# Side-chain requirements of an antibody Fv designed against a MerR-type protein

The target is an HTH MerR-type domain-containing protein from Lactobacillales, and the sequence used here may represent just one domain of it. The site addressed by the antibody Fv is mostly helical, with adjoining loop residues, and combines hydrophobic side chains with polar and charged ones.

Target sequence: MTAKAFRKSLAVFPIGTVMELTGLTARQIRYFEDYQLIQPKRSQTNRRLYSLNDVDRILDIQDLLEEGMTLRGIQHYFDRQKESPKGQPSLTDADVRRILRDEMEAQNRFMHDY

Starting Fv: VH: QVQLQESGPGLVKPSETLSLTCTVSGFKSKFDYWHWVRQAPGKGLEWLGVINYIIPPNNNTPFTSRLTISVDTSKNQFSLKLSSVTAADTAVYYCARGIDLILEHWGQGTLVTVSS VL: EIVLTQSPDFQSVTPKEKVTITCRASQSVSSNLHWYQQKPDQSPKLLIKHASTLLSGIPSRFSGSGSGTDFTLTINSLEAEDAATYYCQQGYSSIATFGQGTKLEIK

Computed backbone of the complex, before any changes:
């Protein structure tokens, strides 16, 4: 399972893809970064790149907000959850591989559209 | 379809608090942006502020201390309170909904007159 | 604060003519510039989002262009029903602002 955990940690998604997957705006997604709930990496051109773990975290936050928690409460909730070995995977391994393949194919198509 | 309707008193005395409610129907997401905009008679549109479930309320600069925007998701309502009103606050008040700061759906507006 | 300045403030126009309304931002708003129409005694209506994207149901005689600081709304063949006030609005900053409006009347 080291290979699956490594693939879920890969920072490959631009913010537009995260917006489609989560239904949130760029301002909302960046606000989660300001609250240190997600920590995207930067590309060579200094653009934010997100992992599947980031997307999964964002989806978990949305569920907790709908249950009535505040962001501060959610931040404390995750701080107490750091040592939970049974995280909450919202995507299957097949879903992860499919999403990564589709994103790489989209980026390759864009790169070849000269 | 999303529908919005403003409600509240049409007449408010100077120095009192103007209070309005926007009732929303056809609404599908708690994470949409909910705006208040006003228009003084014969004047242009003035954006007052916005609220959503993730980012705290953000008020236009002149209204930082006087304006409170809040939401009650259990009633599909969001509201505006503007304190210490004067005649300059006489306007048609609109609620609006959108994605980010794009105001796609508007209420019909309600005139609030500030007068002795 | 980002200030939007529209031009002209007012224009009286003949049907079938081309109308151009400009909006200038005090600093770049990228493409986060939107156009609204407000007919007398009605709520504003979104016409164009992101400078040039025409909303569904809006007649094709309406178009928008520009990016950065200089934006244009064009009505290629004015109809009588287009008599209204037009506003630009930026959503780039965390505080939205409107232009002062451009009123179009029919001669």
């Amino acid at each position: 399972m080291t290979a699956k955990a490594f693939r879920k940690s890969l920072a490959v998604f631009p913010i537009g893809t995260v917006m489609e997957l989560t239904g949130l705006t760029a301002r909302q997604i960046r606000y989660f970064e300001d609250y240190q709930l997600i920590q995207p990496k930067r590309s060579q051109t200094n653009r934010r790149l997100y992992s599947l773990n980031d997307v999964d975290r964002i989806l978990d936050i949305q569920d907790l907000l709908e249950e009535g928690m505040t962001l501060r409460g959610i931040q404390h909730y995750f701080d107490r959850q750091k040592e939970s070995p049974k995280g909450q995977p919202s995507l299957t391994d097949a879903d992860v591989r499919r999403i990564l393949r589709d994103e790489m194919e989209a980026q390759n198509r864009f790169m070849h559209d000269y | 379809q999303v529908q919005l309707q403003e409600s509240g008193p049409g007449l408010v005395k100077p120095s009192e608090t103007l209070s309005l409610t926007c009732t929303v129907s056809g609404f599908k997401s708690k994470f949409d942006y909910w705006h208040w905009v006003r228009q003084a008679p014969g004047k242009g549109l003035e954006w007052l502020g916005v609220i959503n479930y993730i980012i705290p309320p953000n008020n236009n600069t002149p209204f930082t201390s006087r304006l409170t925007i809040s939401v009650d998701t259990s009633k599909n309502q969001f509201s505006l309170k503007l304190s210490s009103v004067t005649a300059a606050d006489t306007a048609v008040y609109y609620c609006a909904r959108g994605i980010d700061l794009i105001l796609e759906h508007w209420g019909q507006g309600t005139l609030v007159t500030v007068s002795s | 604060e980002i200030v939007l300045t529209q031009s002209p403030d007012f224009q009286s126009v003949t049907p079938k003519e081309k109308v151009t309304i400009t909006c200038r931002a005090s600093q770049s708003v990228s493409s986060n510039l939107h156009w609204y129409q407000q007919k007398p005694d009605q709520s504003p209506k979104l016409l164009i989002k992101h400078a040039s994207t025409l909303l569904s149901g809006i007649p094709s005689r309406f178009s928008g262009s520009g990016s950065g600081t200089d934006f244009t709304l064009t009505i290629n063949s004015l109809e009588a029903e287009d008599a209204a006030t037009y506003y630009c609005q930026q959503g780039y900053s965390s505080i939205a602002t409107f232009g002062q409006g451009t009123k179009l009347e029919i001669k």

All structures and outcomes are computed rather than measured, with binding predicted from a model's assessment of the interface. Heavy- and light-chain residues carry the prefixes H: and L:, and target residues carry none. Numbering is sequential along each chain and follows no antibody scheme.

In the starting model, H:Phe31 of CDR-H1 and H:Ile54 of CDR-H2 share a hydrophobic patch around Leu24 and Leu65, while H:Ile55 and H:Pro56 rest on Tyr31. CDR-H3 and CDR-L3 converge on Arg27. Each trial is built on, and compared with, the best design so far, called the current lead.

## 1. H:p.Ile54Ser

The mutation H:p.Ile54Ser gives a far poorer predicted binder. The original isoleucine lies against Leu24, Gln28, Phe32 and Leu65, whereas the variant cannot be placed reliably on the target. A small, polar serine probably leaves this largely nonpolar surface uncovered.

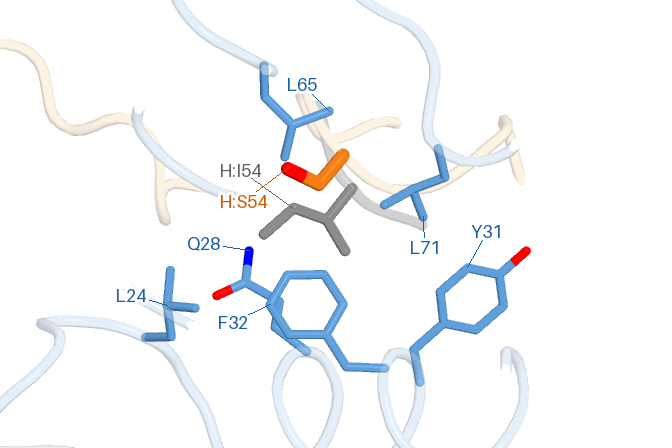
H:p.Ile54Ser is overlaid on the earlier pose near Leu24, Gln28, Phe32 and Leu65, with the old side chain gray, the new one orange and target residues blue. Throughout, dashed lines are the polar contacts of just the one model drawn; the discussion ignores those that don't recur across predictions.

## 2. H:p.Ile55Trp

With H:p.Ile55Trp, the modelled interface deteriorates sharply. H:Ile55 sits against the helical residues Arg27, Gln28 and Tyr31, and no convincing complex emerges once it is replaced. The rigid indole is also hydrophobic, so the result suggests that shape matters here.

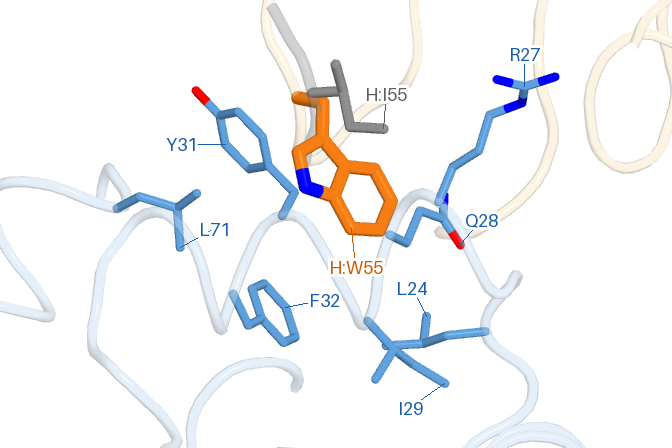
H:p.Ile55Trp is superimposed on the earlier pose beside Arg27, Gln28 and Tyr31.

## 3. H:p.Asp100Tyr

The calculation strongly disfavors H:p.Asp100Tyr. This CDR-H3 aspartate contacts Thr25 and forms a salt bridge with Arg27. Tyrosine removes the negative charge and adds bulk, either of which could explain why the variant has no dependable binding mode.

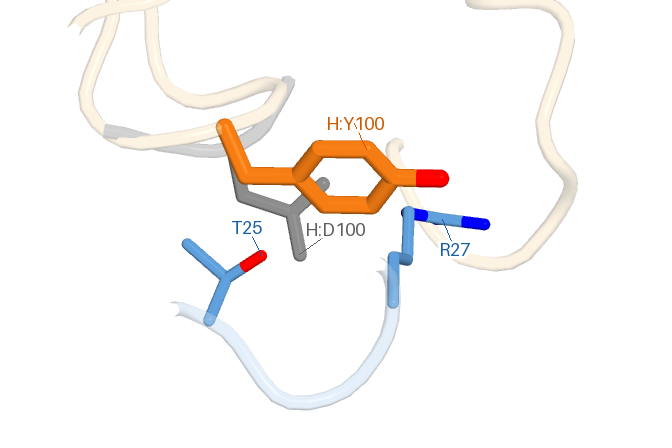
H:p.Asp100Tyr is shown in the earlier pose with Thr25 and Arg27.

## 4. H:p.Asn52Val and L:p.Gly91Ser

Together, H:p.Asn52Val and L:p.Gly91Ser score far below the current lead. Beforehand, H:Asn52 in CDR-H2 only grazes Gln28, and L:Gly91 in CDR-L3 hydrogen-bonds to Arg27 through its backbone. Afterwards, the placement of the Fv is uncertain. The contacts do not explain so large a loss, and neither mutation can be singled out.

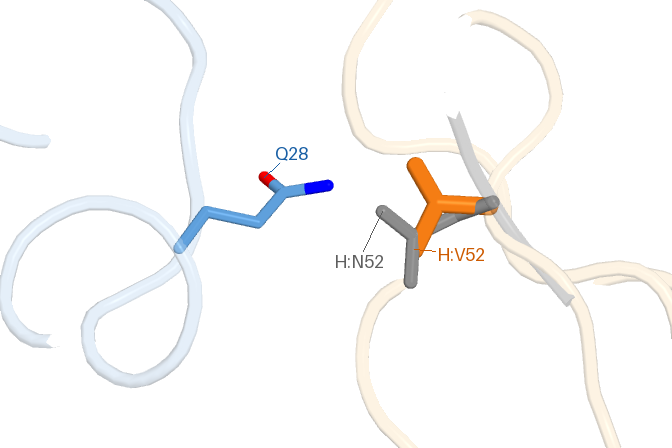
H:p.Asn52Val is laid onto the earlier pose next to Gln28.

## 5. H:p.Tyr33Thr and H:p.Ile54Leu

Combining H:p.Tyr33Thr with H:p.Ile54Leu is predicted to be severely damaging. H:Tyr33 in CDR-H1 hydrogen-bonds to Thr25 and leans on both Thr25 and Gln28. Threonine retains a hydroxyl but probably lacks the reach, while leucine alters the branching presented to the Leu24 patch. The model finds no reliable arrangement, and the two effects remain entangled.

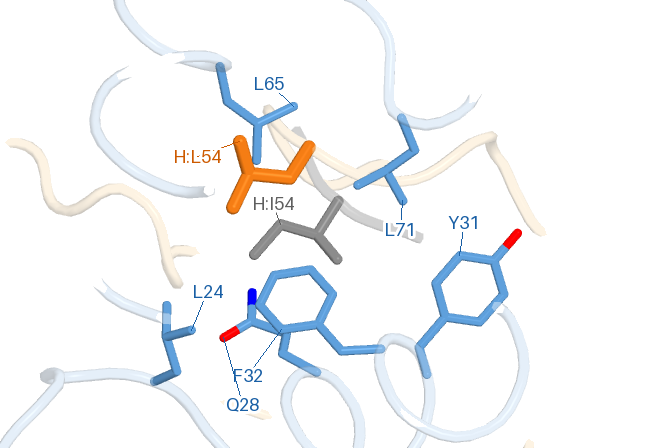
H:p.Ile54Leu appears in the earlier pose among Leu24, Gln28, Phe32 and Leu65.

## 6. H:p.Leu101Ile

The mutation H:p.Leu101Ile is predicted to be tolerated, scoring about level with the current lead, and is not carried forward. The CDR-H3 leucine rests against Arg27, whereas isoleucine only brushes it. This particular packing apparently contributes little.

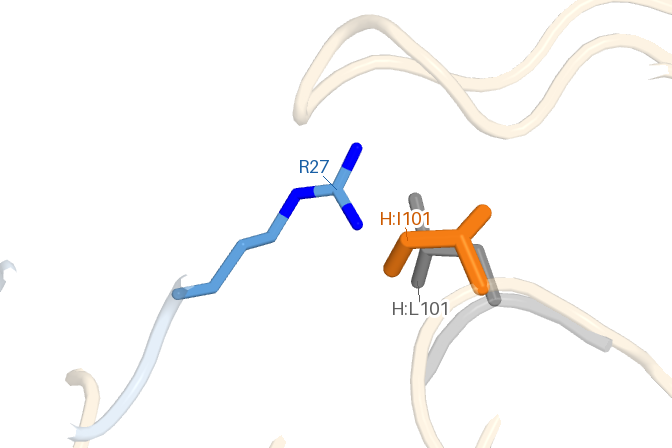
H:p.Leu101Ile is shown beside Arg27.

## 7. H:p.Ile55Ser and H:p.Asp100Lys

A much poorer predicted binder results from H:p.Ile55Ser with H:p.Asp100Lys. Serine offers less surface to the helix bearing Tyr31, and lysine puts a positive charge where aspartate paired with Arg27. Lost packing, charge repulsion or both may account for the absence of a credible complex.

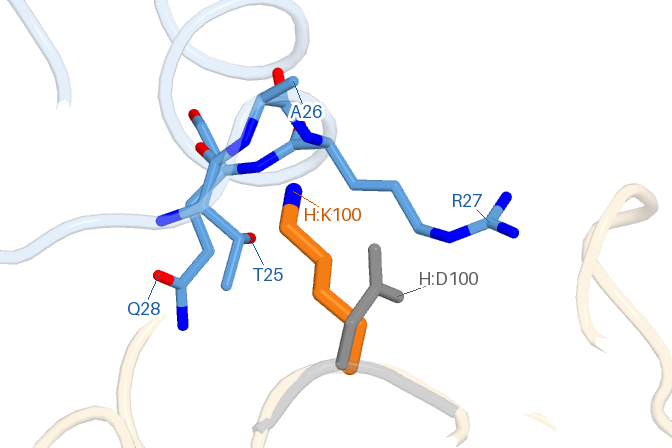
H:p.Asp100Lys is overlaid on the earlier pose near Thr25, Ala26, Arg27 and Gln28.

## 8. H:p.Lys30His and H:p.Asp100His

The pair H:p.Lys30His and H:p.Asp100His is heavily disfavored by the calculation. In the current lead, H:Lys30 of CDR-H1 hydrogen-bonds to the backbone of Glu66, which the shorter histidine may not reach. At H:100, histidine cannot supply a negative charge for Arg27. The variant has no well-defined placement, and either change could be responsible.

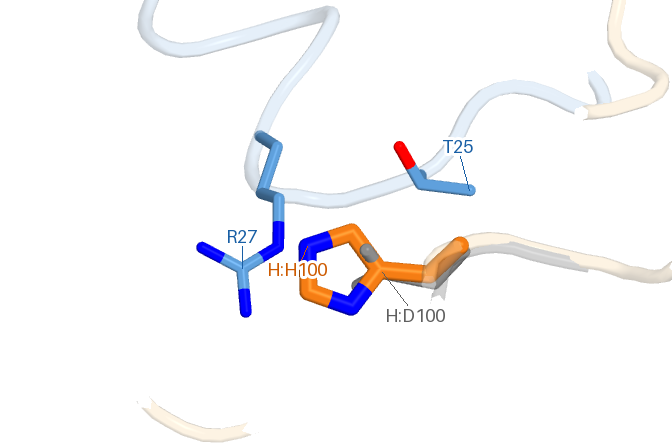
H:p.Asp100His is drawn in the earlier pose with Thr25 and Arg27.

## 9. H:p.Phe31Leu and H:p.Ile54Asn

The modelled interface deteriorates greatly with H:p.Phe31Leu and H:p.Ile54Asn. H:Phe31 spans Leu24, Gln62, Leu65 and Glu66, and its backbone hydrogen-bonds to Gln28. Shrinking this residue while making H:54 polar plausibly erodes coverage of their shared hydrophobic patch. No trustworthy complex is obtained, and the separate costs are unknown.

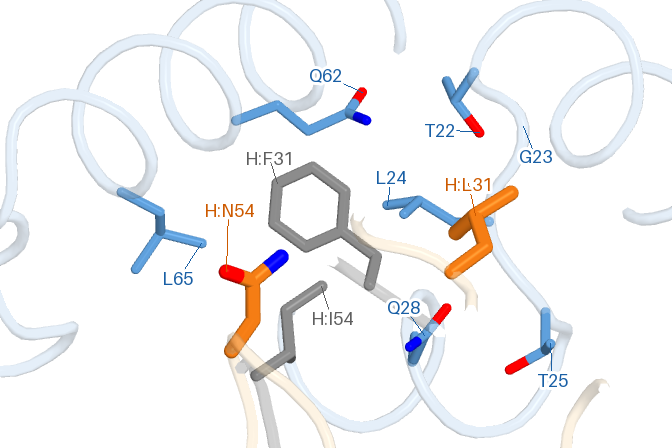
H:p.Phe31Leu and H:p.Ile54Asn are superimposed on the earlier pose near Leu24, Gln28, Gln62 and Leu65.

## 10. H:p.Asp100Trp

The variant carrying H:p.Asp100Trp scores far below the current lead, which is still the starting design. As with tyrosine, a neutral aromatic group replaces the carboxylate beside Thr25 and Arg27, and the Fv can no longer be positioned with confidence. Loss of the salt bridge is a likely common cause.

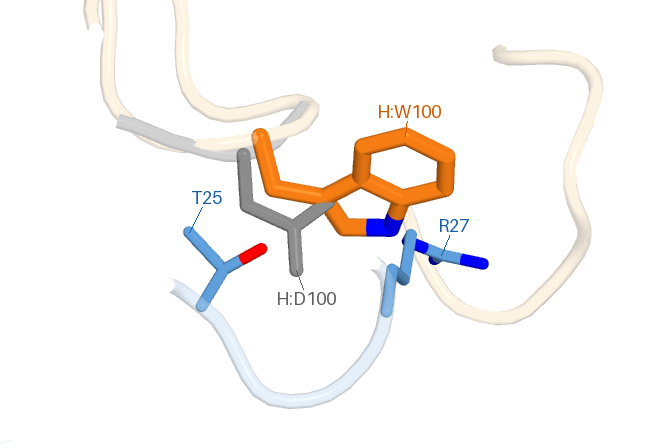
H:p.Asp100Trp is laid onto the earlier pose beside Thr25 and Arg27.

## 11. L:p.Tyr92Arg

The mutation L:p.Tyr92Arg gives a better predicted binder, which becomes the current lead. Both tyrosine and arginine at this CDR-L3 position hydrogen-bond to Arg27 through the backbone. Such a bond does not require a particular side chain, so the contacts leave the gain unexplained.

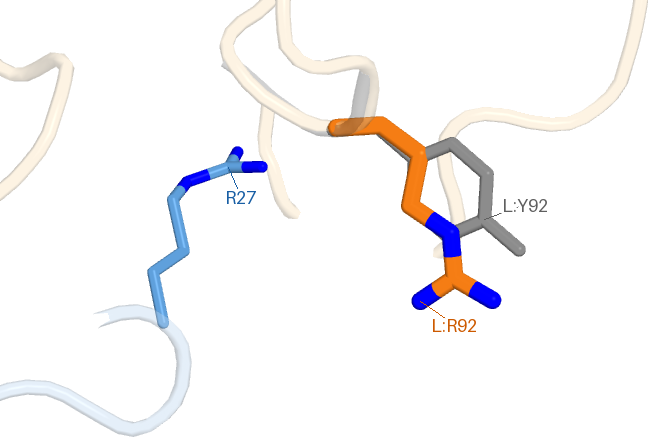
L:p.Tyr92Arg is shown near Arg27, with the previous binder laid onto the new pose.

## 12. H:p.Leu101Tyr and L:p.Gly91Asp

With H:p.Leu101Tyr and L:p.Gly91Asp, the modelled interface improves, and both mutations enter the current lead. H:Tyr101 lies against Arg27 as leucine did. L:Asp91 keeps the backbone hydrogen bond to Arg27 and adds a salt bridge, although L:Arg92 and L:Ser93 lose their backbone bonds to that residue.

A guanidinium group can engage several partners, so pairing it with L:Asp91 as well as H:Asp100 may outweigh the lost bonds. Aromatic rings also associate well with arginine, however, and the gain cannot be assigned to either mutation alone.

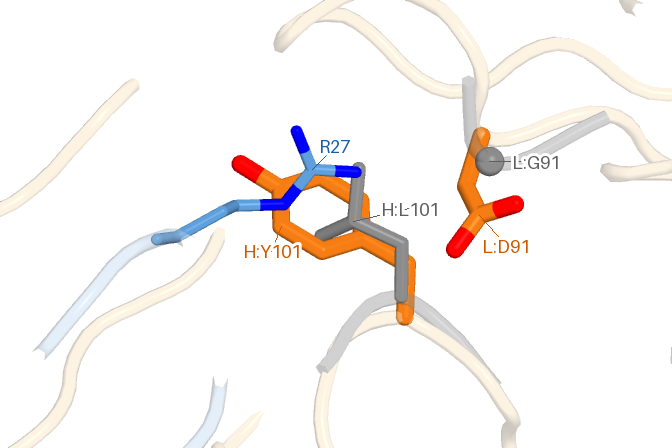
L:p.Gly91Asp and H:p.Leu101Tyr are shown with Arg27.

## 13. H:p.Asp100Thr and L:p.Arg92Leu

Introducing H:p.Asp100Thr and L:p.Arg92Leu is predicted to be highly damaging. L:Arg92 now makes only glancing contact with Arg27, while H:Asp100 retains its salt bridge. The double variant yields no dependable complex. Although the mutations are not separated, the result is consistent with a need for negative charge at H:100 even when L:Asp91 is present.

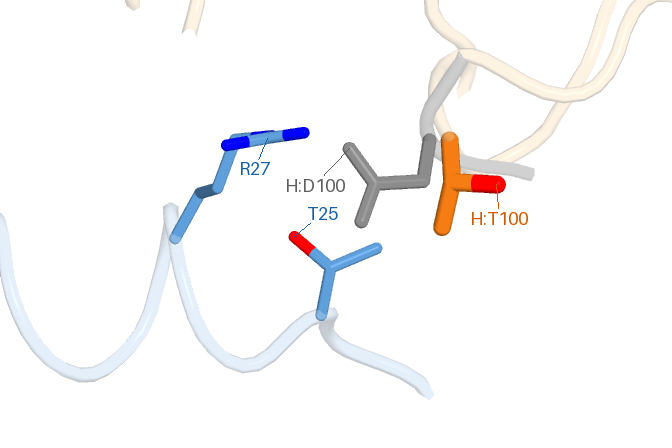
H:p.Asp100Thr appears in the earlier pose next to Thr25 and Arg27.

## 14. H:p.Tyr33His and H:p.Ile55Tyr

The combination of H:p.Tyr33His and H:p.Ile55Tyr scores far below the current lead. Histidine may fail to reproduce the hydrogen bond from H:Tyr33 to Thr25, and tyrosine may fit poorly where H:Ile55 meets Arg27, Gln28 and Tyr31. The variant's geometry is too uncertain to distinguish these explanations.

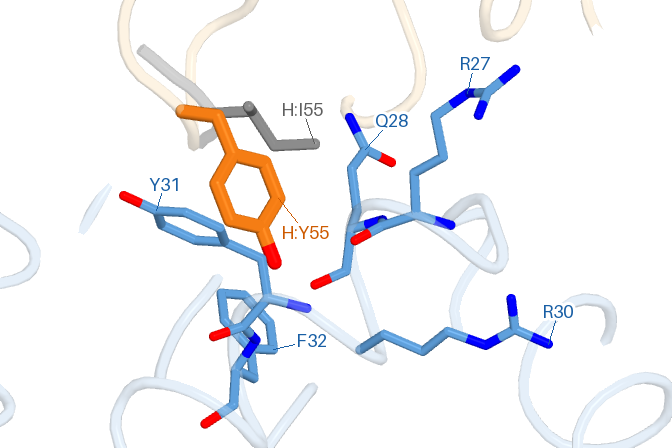
H:p.Ile55Tyr is overlaid on the earlier pose beside Arg27, Gln28 and Tyr31.

## 15. H:p.Tyr53Ile and L:p.Arg92Tyr

The calculation favors H:p.Tyr53Ile together with L:p.Arg92Tyr, and both are carried forward. H:Tyr53 in CDR-H2 has no consistent contact with the target, whereas isoleucine reaches Leu65 and forms a backbone hydrogen bond to the C-terminal Tyr114. L:92 returns to its starting residue and remains in only marginal contact with Arg27. The new contacts suggest that CDR-H2 covers the hydrophobic patch more fully, but the heavy-chain mutation is not tested alone.

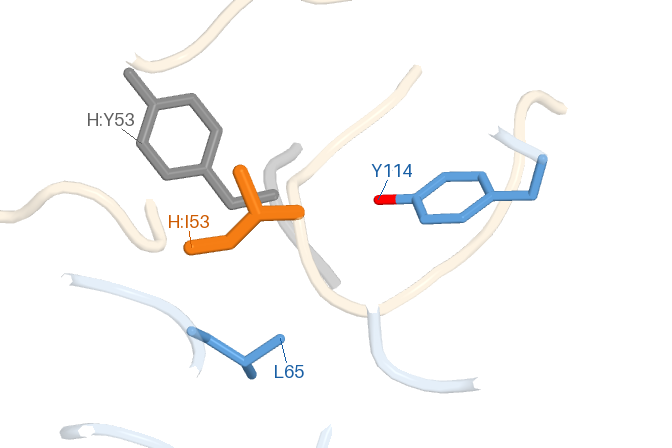
H:p.Tyr53Ile is shown with Leu65 and Tyr114.

## 16. H:p.Ile54Leu

On its own, H:p.Ile54Leu makes a far poorer predicted binder than the current lead. The isoleucine nestles among Leu24, Gln28, Tyr31, Phe32 and Leu65, but the leucine variant has no reliable bound arrangement. Because these isomers are similar in size and hydrophobicity, the fit probably depends on the β-branched shape of isoleucine.

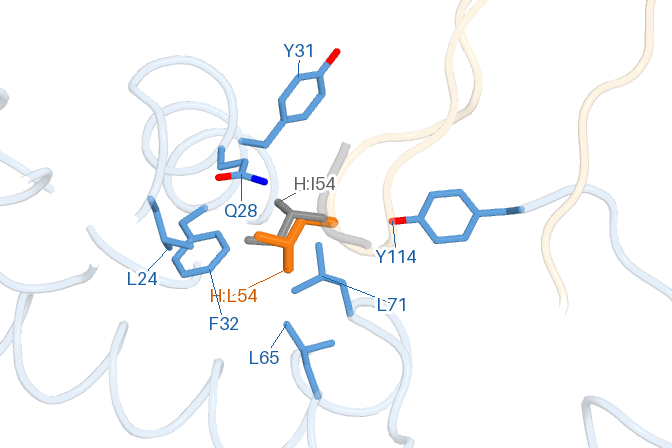
H:p.Ile54Leu is drawn among Leu24, Gln28, Tyr31, Phe32 and Leu65.

## The resulting design

The best design overall is that of trial 15. It differs from the start by H:p.Tyr53Ile, H:p.Leu101Tyr and L:p.Gly91Asp and is a far better predicted binder, although its interface is modelled with only moderate confidence.

Final Fv: VH: QVQLQESGPGLVKPSETLSLTCTVSGFKSKFDYWHWVRQAPGKGLEWLGVINIIIPPNNNTPFTSRLTISVDTSKNQFSLKLSSVTAADTAVYYCARGIDYILEHWGQGTLVTVSS VL: EIVLTQSPDFQSVTPKEKVTITCRASQSVSSNLHWYQQKPDQSPKLLIKHASTLLSGIPSRFSGSGSGTDFTLTINSLEAEDAATYYCQQDYSSIATFGQGTKLEIK

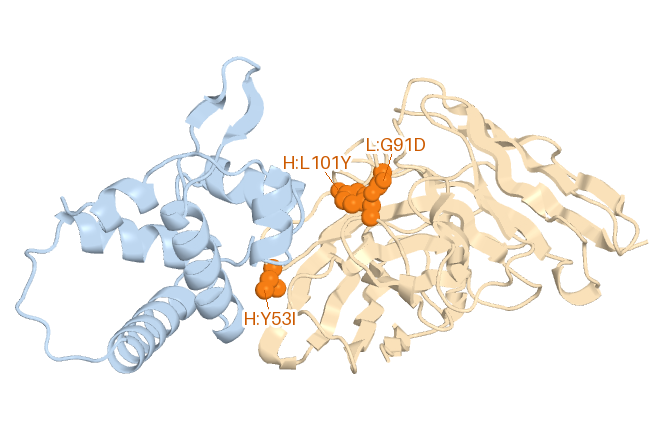
The whole final complex is shown with the target pale blue, the binder pale orange and the side chains that differ from the start as orange spheres.

## What the target asks of a binder

Around Arg27, the predictions favor acidic partners. Every variant lacking H:Asp100 scores far lower, and L:Asp91 is favored in combination with an aromatic H:Tyr101. H:101 also tolerates an aliphatic residue, and L:92 accommodates tyrosine or arginine.

Across Leu24, Tyr31, Phe32 and Leu65, the predictions favor compact, β-branched hydrophobic side chains in CDR-H2. The evidence is strongest for H:Ile54, followed by H:Ile55, while that for H:Ile53 comes from a paired change. H:Lys30, H:Phe31, H:Tyr33 and H:Asn52 supply aromatic packing or hydrogen bonds, with H:Asn52 bonding to Gln28 and Tyr114 in the final model. They are best retained, although each is altered only alongside another residue.

The calculations argue against a neutral or positive residue at H:100, a bulky aromatic at H:55, and a polar residue or even leucine at H:54.